# Designing a minibinder against an ABM domain-containing protein

A histidine sits at the heart of this site on the target, an ABM domain-containing protein. It belongs to a largely polar helix that runs beside strands bearing valine, tyrosine and threonine.

Target sequence: MYAVIRKFNKMRSVDEVARRAEAGLVPILRQSPGFRGYYVINGGNDVGVSINLFDTQDAAQEAHRRAMAWIKDNLSDFYEGQPEVTTGEVIVSVPAQGAMAA

Starting minibinder, 94 residues: SESLNELIEKELKKYGLNLLQYNLSEEVLERVAKVAEEYEGEFTEADIDNLIFIFENSKVSEEIARKVAKRAKETSESKELAEKFEKAIEKIFQ

Folding the sequences together gives this model.
Amino acid sequence: MYAVIRKFNKMRSVDEVARRAEAGLVPILRQSPGFRGYYVINGGNDVGVSINLFDTQDAAQEAHRRAMAWIKDNLSDFYEGQPEVTTGEVIVSVPAQGAMAA
Amino acid sequence: SESLNELIEKELKKYGLNLLQYNLSEEVLERVAKVAEEYEGEFTEADIDNLIFIFENSKVSEEIARKVAKRAKETSESKELAEKFEKAIEKIFQ
């Protein structure tokens, strides 16, 4: 499993951004090959963070390119500059009990 | 065996960077180009897409971009992939 973490250090209205991403970006990510999970964190102080989880590095990288295209087209008024991006293989993964339900 | 993208990621991680970084320096882009020039396998579509992303999102010199384009022409899995990369480079410099 591979992670892409995007951190926006100057993102206003992070809760509204999260609502828009849930409505518009999540469907794109769910349809992307290897999708495992998507989380948005309100970091406070105009910091927004997303955690994107995919089966493989290639899938995560393609999904990031699609996500950034959507973000540029739909959220450009909410942030400044480019995100700081951290990537890597997930080497420890411990899901909560009942995460397998569905 | 490792893909081109895996080798580029390893090189970038030596600088605390990764393939999805924005505004890579010319020094870093020279390192990426060197990895691409020395890569012994074929460039896949995923490899080409990531190289395009890197060069579109950083201020790449024409010299660096053309070195990688020459290598992509020699080693891509298909002529269509090599053409995809060349078109992206043309857009960056036009």
């Amino acid at each position: 499993m591979y992670a892409v973490i995007r951190k926006f250090n100057k993102m206003r209205s992070v809760d509204e951004v999260a609502r828009r991403a849930e409505a518009g970006l999540v469907p794109i990510l769910r349809q992307s090959p290897g999708f495992r999970g998507y989380y948005v964190i309100n970091g406070g102080n105009d910091v927004g963070v997303s955690i994107n989880l995919f089966d493989t590095q290639d899938a995560a990288q393609e999904a990031h390119r699609r996500a950034m295209a959507w973000i540029k087209d739909n959220l450009s008024d909410f942030y400044e500059g480019q995100p700081e991006v951290t990537t890597g293989e997930v080497i420890v993964s411990v899901p909560a009990q009942g995460a397998m339900a569905a | 065996s490792e893909s081109l993208n895996e080798l580029i990621e390893k090189e970038l991680k030596k600088y605390g960077l990764n393939l999805l970084q924005y505004n890579l320096s010319e020094e870093v882009l020279e390192r990426v180009a060197k990895v691409a020039e020395e890569y012994e396998g074929e460039f896949t579509e995923a490899d080409i897409d990531n190289l395009i992303f890197i060069f579109e999102n950083s201020k790449v010199s024409e010299e660096i971009a053309r070195k990688v384009a020459k290598r992509a022409k020699e080693t891509s899995e298909s002529k269509e992939l090599a053409e995809k990369f060349e078109k992206a480079i043309e857009k960056i410099f036009q």

That histidine is target H64, which the starting binder meets with L20 and Y22 from a loop and F53 from helix 3. Every structure and binding effect described here is computed rather than measured. Each mutant is made from the running best, initially the starting design, and all substitutions are in the binder.

## The starting contacts on helix and strands

What does E9K + D49Y do in helices 1 and 3?

Prediction: It is expected to hurt. Binder E9 starts out hydrogen bonded to target Y2 and T87, and binder D49 forms a salt bridge with target R65. The mutant removes both acids and cannot be placed reliably on the target, so neither substitution can be singled out.

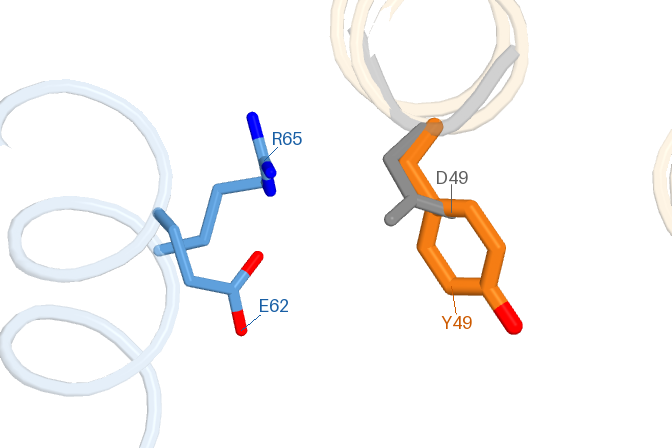
D49Y laid onto the earlier pose near target E62 and R65, with the old side chain gray, the new one orange and target residues blue. Each close-up shows one of several predicted models, with close polar atoms joined by dashes; the description keeps to bonds found in a majority of the models.

How does N18F + L19W + A46I fare in the loop and helix 3?

Prediction: The effect on modelled binding is negative. Binder N18 hydrogen bonds to the backbone of target V85, which a phenylalanine side chain cannot do, while binder L19 and A46 only graze the target helix. The added bulk may fit poorly, but the mutant's placement is uncertain.

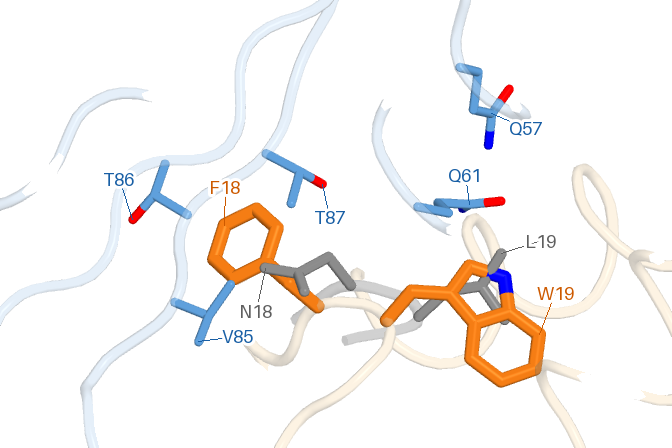
N18F + L19W with target Q57, Q61, V85 and T87.

What follows from D49H + N50Q, neighbours on helix 3?

Prediction: The pair is predicted to impair binding. It gives up the acid that pairs with target R65 and lengthens binder N50, which hydrogen bonds to target Q61 and R65. No dependable complex emerges, perhaps because this polar network is disturbed.

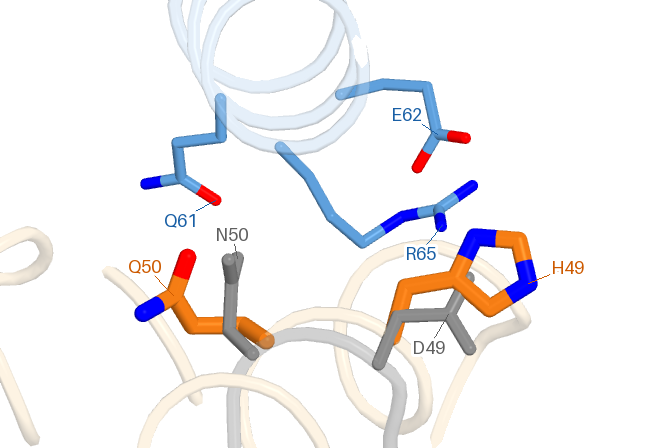
D49H + N50Q beside target Q61, E62 and R65.

What happens with L20V + F53V?

Prediction: These valines are expected to hurt. Binder L20 nestles among target V4, Q61, H64, V85 and T87, and binder F53 lies against target H64 and R65. Shorter side chains plausibly fail to reach these surfaces, though there is no trustworthy pose to show it.

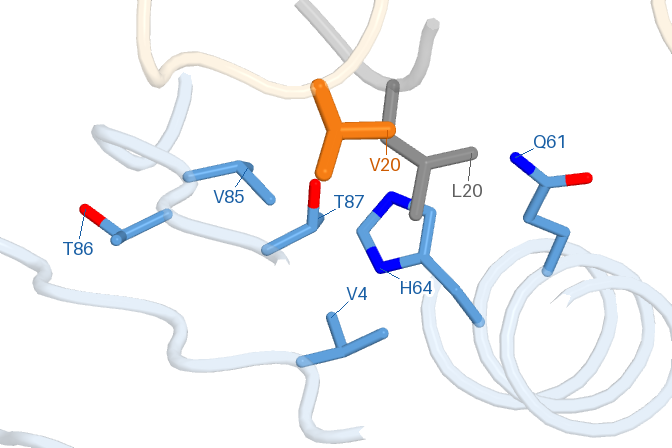
L20V laid onto the earlier pose among target V4, Q61, H64 and T87.

## Around target Q57 and Q61

What is the effect of E6Y + D49G in helices 1 and 3?

Prediction: Computed binding is about unchanged, and the starting design stays the running best. Binder position 6 only brushes target Q57 with either side chain. Glycine drops the salt bridge to target R65 but also removes a negative charge near target E62, and binder L19 settles against target Q61. These changes may offset one another.

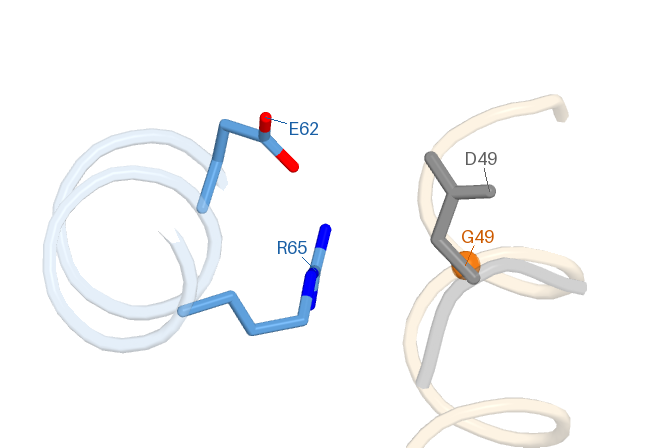
D49G near target E62 and R65.

How about L19T + I54L, in the loop and helix 3?

Prediction: This mutant is predicted to improve binding greatly and becomes the running best. Where leucine hardly reaches the target, binder T19 hydrogen bonds to target Q61. Binder N5 also gains hydrogen bonds to target D58 and Q61, although some polar contacts go, including the salt bridge to target R65. Position 54 makes no lasting target contact before or after, so threonine is the likelier cause, but an indirect effect of I54L remains possible.

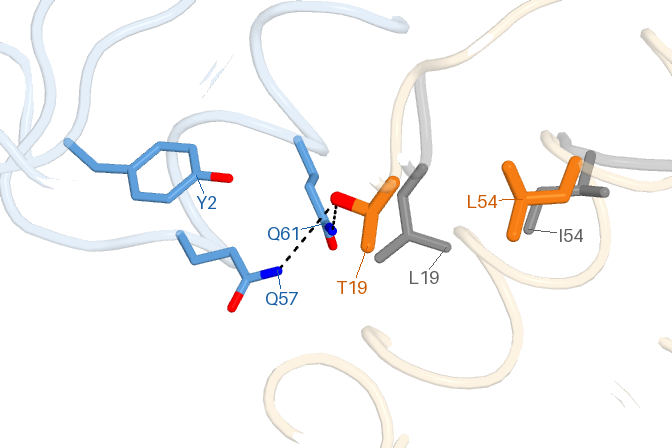
L19T + I54L with target Y2, Q57 and Q61.

## The loop between the target's helix and strands

What does T19I + L20F do?

Prediction: The computed effect is strongly negative. Isoleucine branches like threonine but lacks the hydroxyl for bonding to target Q61, and phenylalanine enlarges the loop's main packing residue. With no reliable pose, their roles cannot be told apart here.

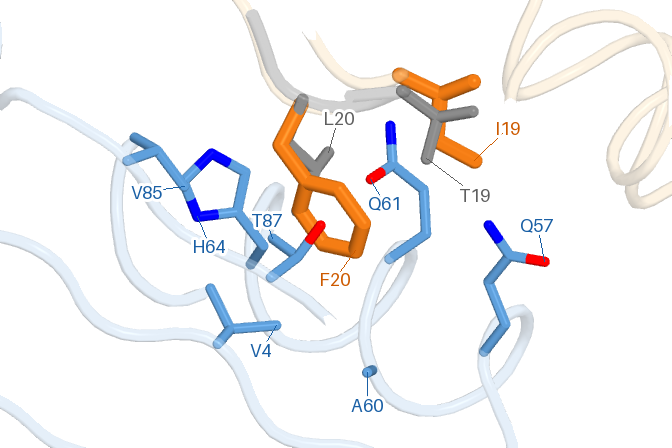
T19I + L20F among target V4, Q57, Q61 and H64.

What comes of E6D + N18H?

Prediction: It is expected to hurt badly. Binder H18 keeps the hydrogen bond to the backbone of target V85, and position 6 stays peripheral. Binder K13, however, loses its bond to the backbone of target T87, and binder Y22 leaves target P83. The ring may shift the loop, but the contacts hardly explain so large a drop.

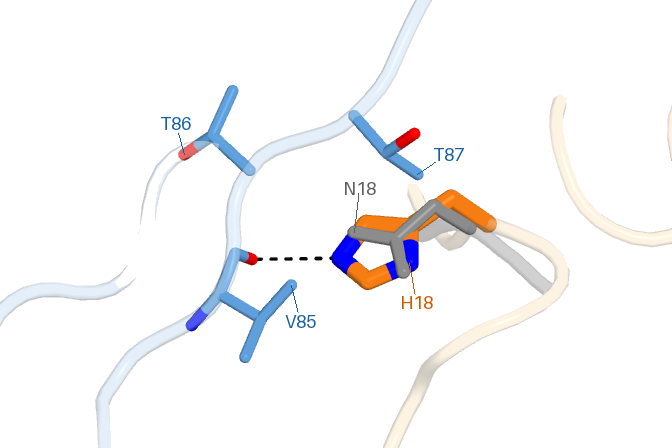
N18H against target V85, T86 and T87.

How does N18M + A46Q + N50T compare?

Prediction: It is predicted to impair binding severely. In the running best, binder N18 and N50 hydrogen bond to target V85 and R65 respectively, and binder A46 rests on target D58. Losing both amides may be costly, but the mutant's arrangement is too uncertain to tell.

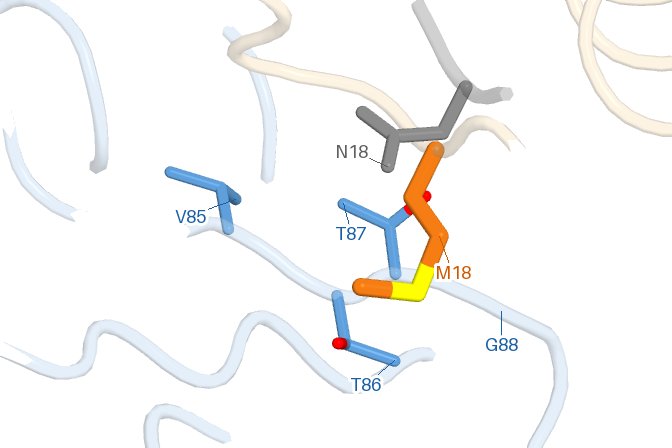
N18M laid onto the earlier pose by target V85, T86, T87 and G88.

What about E9D + L20F + Y22M?

Prediction: The combination is expected to help, and all three substitutions are carried forward. Binder F20 keeps leucine's packing partners, adds target Y2, Q57 and A60, and hydrogen bonds through its backbone to target H64. The ring seems to fill the space between helix and strands more fully, which suggests that T19I, or the pairing, is the trouble in T19I + L20F.

Binder M22 gives up tyrosine's hydrogen bond to target H64 but reaches the nonpolar target M68. The shorter binder D9 loses its bonds to target Y2 and Q57, and binder N18 switches its hydrogen bond from target V85 to T87. No single substitution can claim the gain.

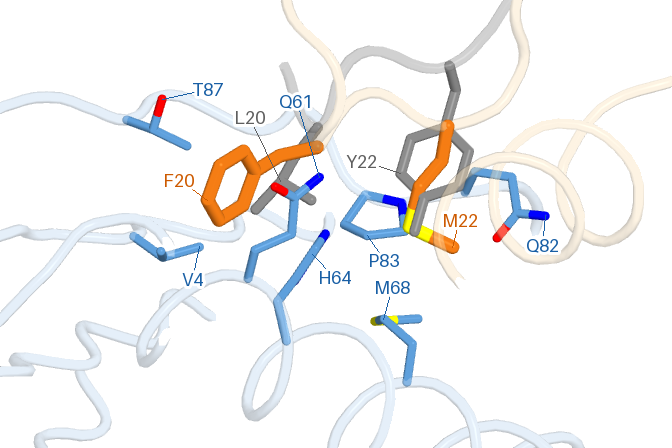
L20F + Y22M with target V4, H64, M68, Q82 and P83.

## The polar face around target D58, Q61 and R65

What does N5V + D9T do in helix 1?

Prediction: The effect on computed binding is large and negative. Valine cannot keep the hydrogen bond from binder N5 to target Q61, and neither new residue stays in contact with the target. Since binder D9 only skims target Q57 beforehand, the lost amide is the more likely cause.

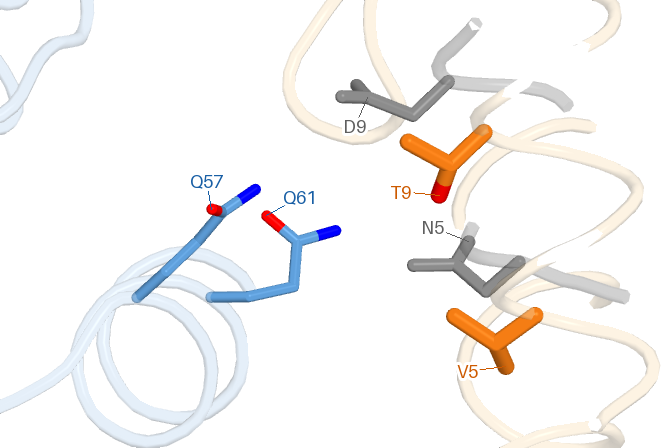
N5V + D9T near target Q57 and Q61.

And A46H + N50S in helix 3?

Prediction: The predicted effect is positive, and this mutant becomes the running best. Binder A46 has no stable contact at this stage, whereas H46 hydrogen bonds to target D58 and R65 and leans on target D58 and Q61. Histidine can both donate and accept hydrogen bonds, which suits a spot between an acid and a base. Binder S50 keeps only the bond to target Q61, and its small size may leave room for the ring.

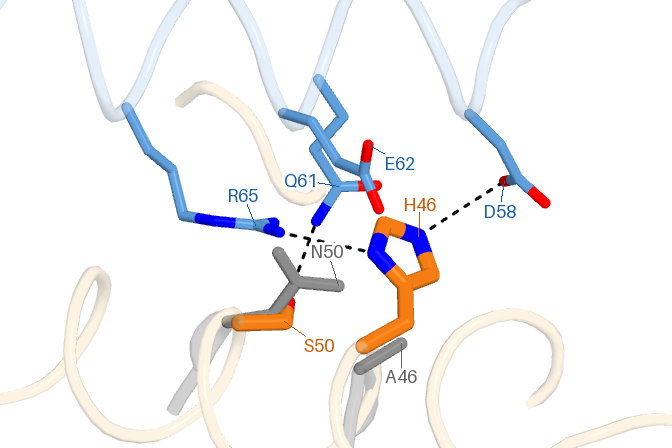
A46H + N50S facing target D58, Q61, E62 and R65.

Where does N5Y + D49W lead?

Prediction: It is expected to hurt a great deal. Binder Y5 hydrogen bonds to target Q57 instead of Q61, and binder W49 lies on target R65 as the aspartate does. Meanwhile binder H46 loses its packing with target Q61 and its bond to R65, suggesting that the large rings disturb the neighbouring network.

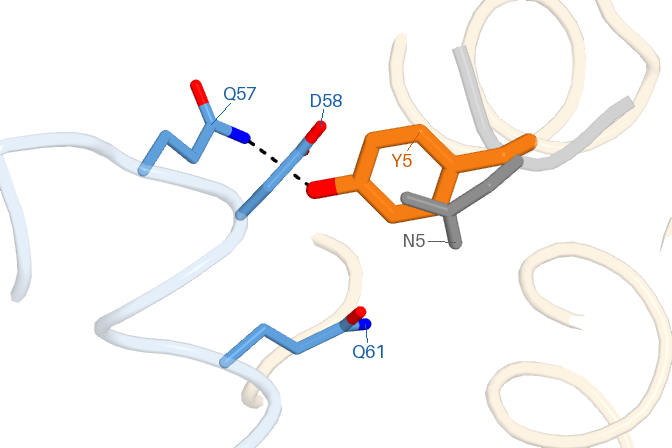
N5Y beside target Q57, D58 and Q61.

How does T19L + F20L + H46K turn out?

Prediction: The trio is predicted to impair binding sharply. Binder L19 touches target Q61 without a hydrogen bond, binder N5 loses its own bond there, and binder L20 no longer reaches target Y2, Q57 or A60. Binder K46 forms a salt bridge with target D58 but lets go of Q61 and R65. The new charge pair apparently cannot repay these losses.

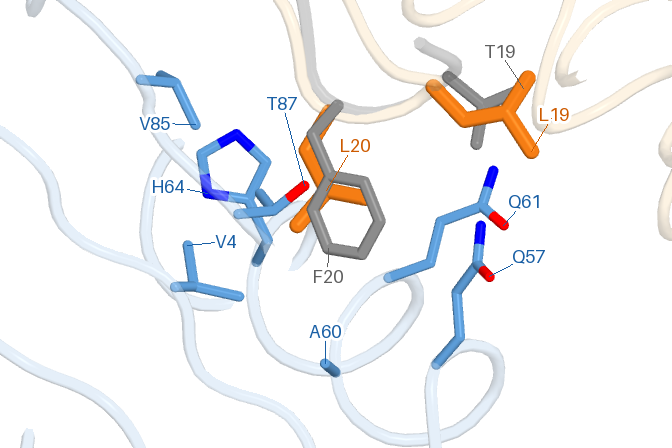
T19L + F20L among target V4, Q57, A60, Q61 and H64.

What is the result of D49Y + S50Q?

Prediction: A strongly negative effect is expected. Binder Q50 hydrogen bonds to both target Q61 and R65, while binder Y49 scarcely meets R65. Binder H46 loses its bonds to target D58 and R65, so the longer glutamine may be gaining contacts at the histidine's expense.

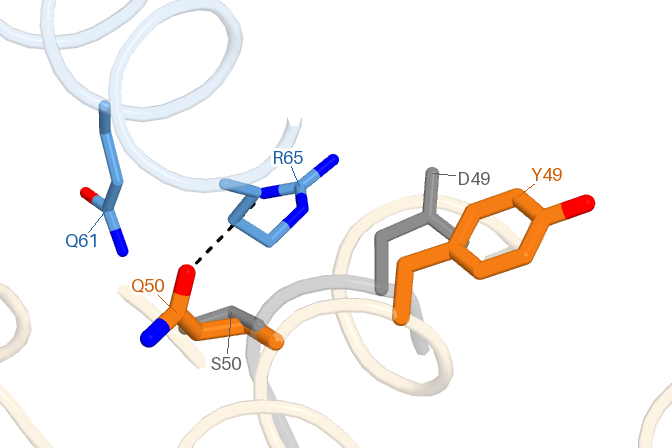
D49Y + S50Q next to target Q61 and R65.

## The surface around target H64

What does F20E + M22I + F53V do?

Prediction: It is expected to hurt severely. Binder F20, M22 and F53 together cover a surface that includes target V4, H64, M68 and P83. The mutant has no credible docked arrangement. Burying a charge while shrinking both aromatic side chains is a plausible reason.

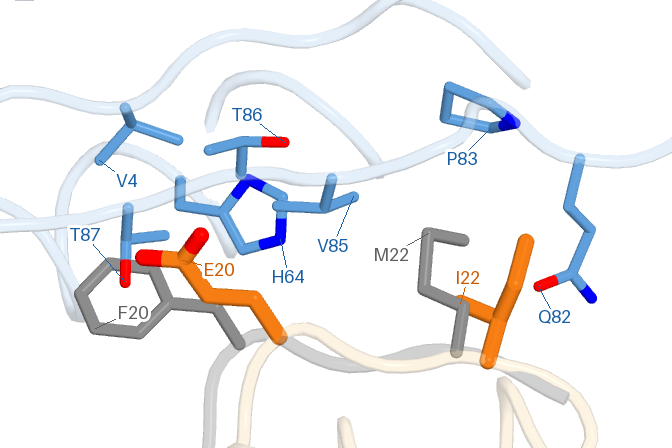
F20E + M22I laid onto the earlier pose near target V4, H64, Q82 and P83.

How does F20R + D49E fare?

Prediction: This pair is predicted to impair binding greatly. D49E keeps the charge beside target R65, whereas F20R puts a charged group where the ring meets target V4 and A60. Arginine is the stronger suspect, although the complex is too uncertain to confirm it.

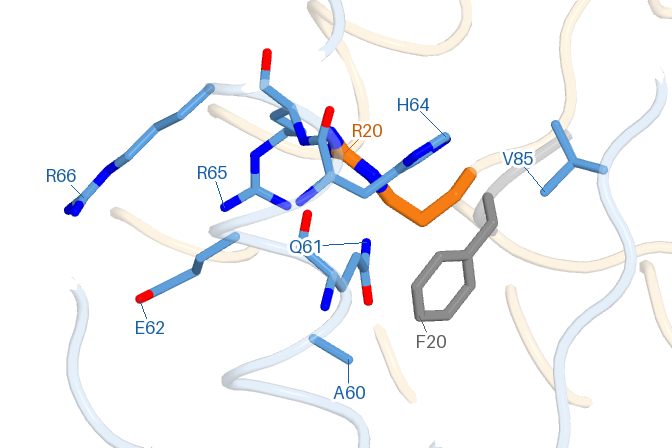
F20R laid onto the earlier pose by target A60, Q61, H64 and R65.

## What this target wants from a binder

The best design overall comes from the A46H + N50S step. It carries E9D + L19T + L20F + Y22M + A46H + N50S + I54L and is predicted to bind far better than the start.

Final sequence: SESLNELIDKELKKYGLNTFQMNLSEEVLERVAKVAEEYEGEFTEHDIDSLIFLFENSKVSEEIARKVAKRAKETSESKELAEKFEKAIEKIFQ

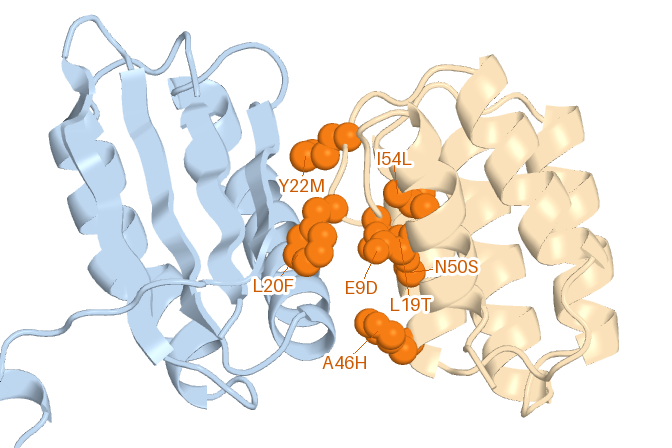
The final complex, with the target pale blue, the binder pale orange and side chains that differ from the start as orange spheres.

The predictions favor a nonpolar centre. Phenylalanine at binder position 20 spans the target's helix and strands, methionine at 22 lies on target M68, Q82 and P83, and phenylalanine at 53 covers target H64, R65 and M68.

Around that centre, they favor compact hydrogen-bonding side chains. Binder N5, T19 and S50 converge on target Q61, and binder H46 bridges target D58 and R65. At the rim, binder D9, N18, Q21 and N57 bond to target Q57, T87, the V85 backbone and K72, respectively.

The predictions disfavor mutants with a small or charged residue at binder position 20, valine at 53, a hydrophobic replacement for T19, a bulkier residue at 18, an aromatic ring at 49, glutamine at 50, or the loss of N5. Because every mutant combines substitutions, each of these single-position preferences is an inference.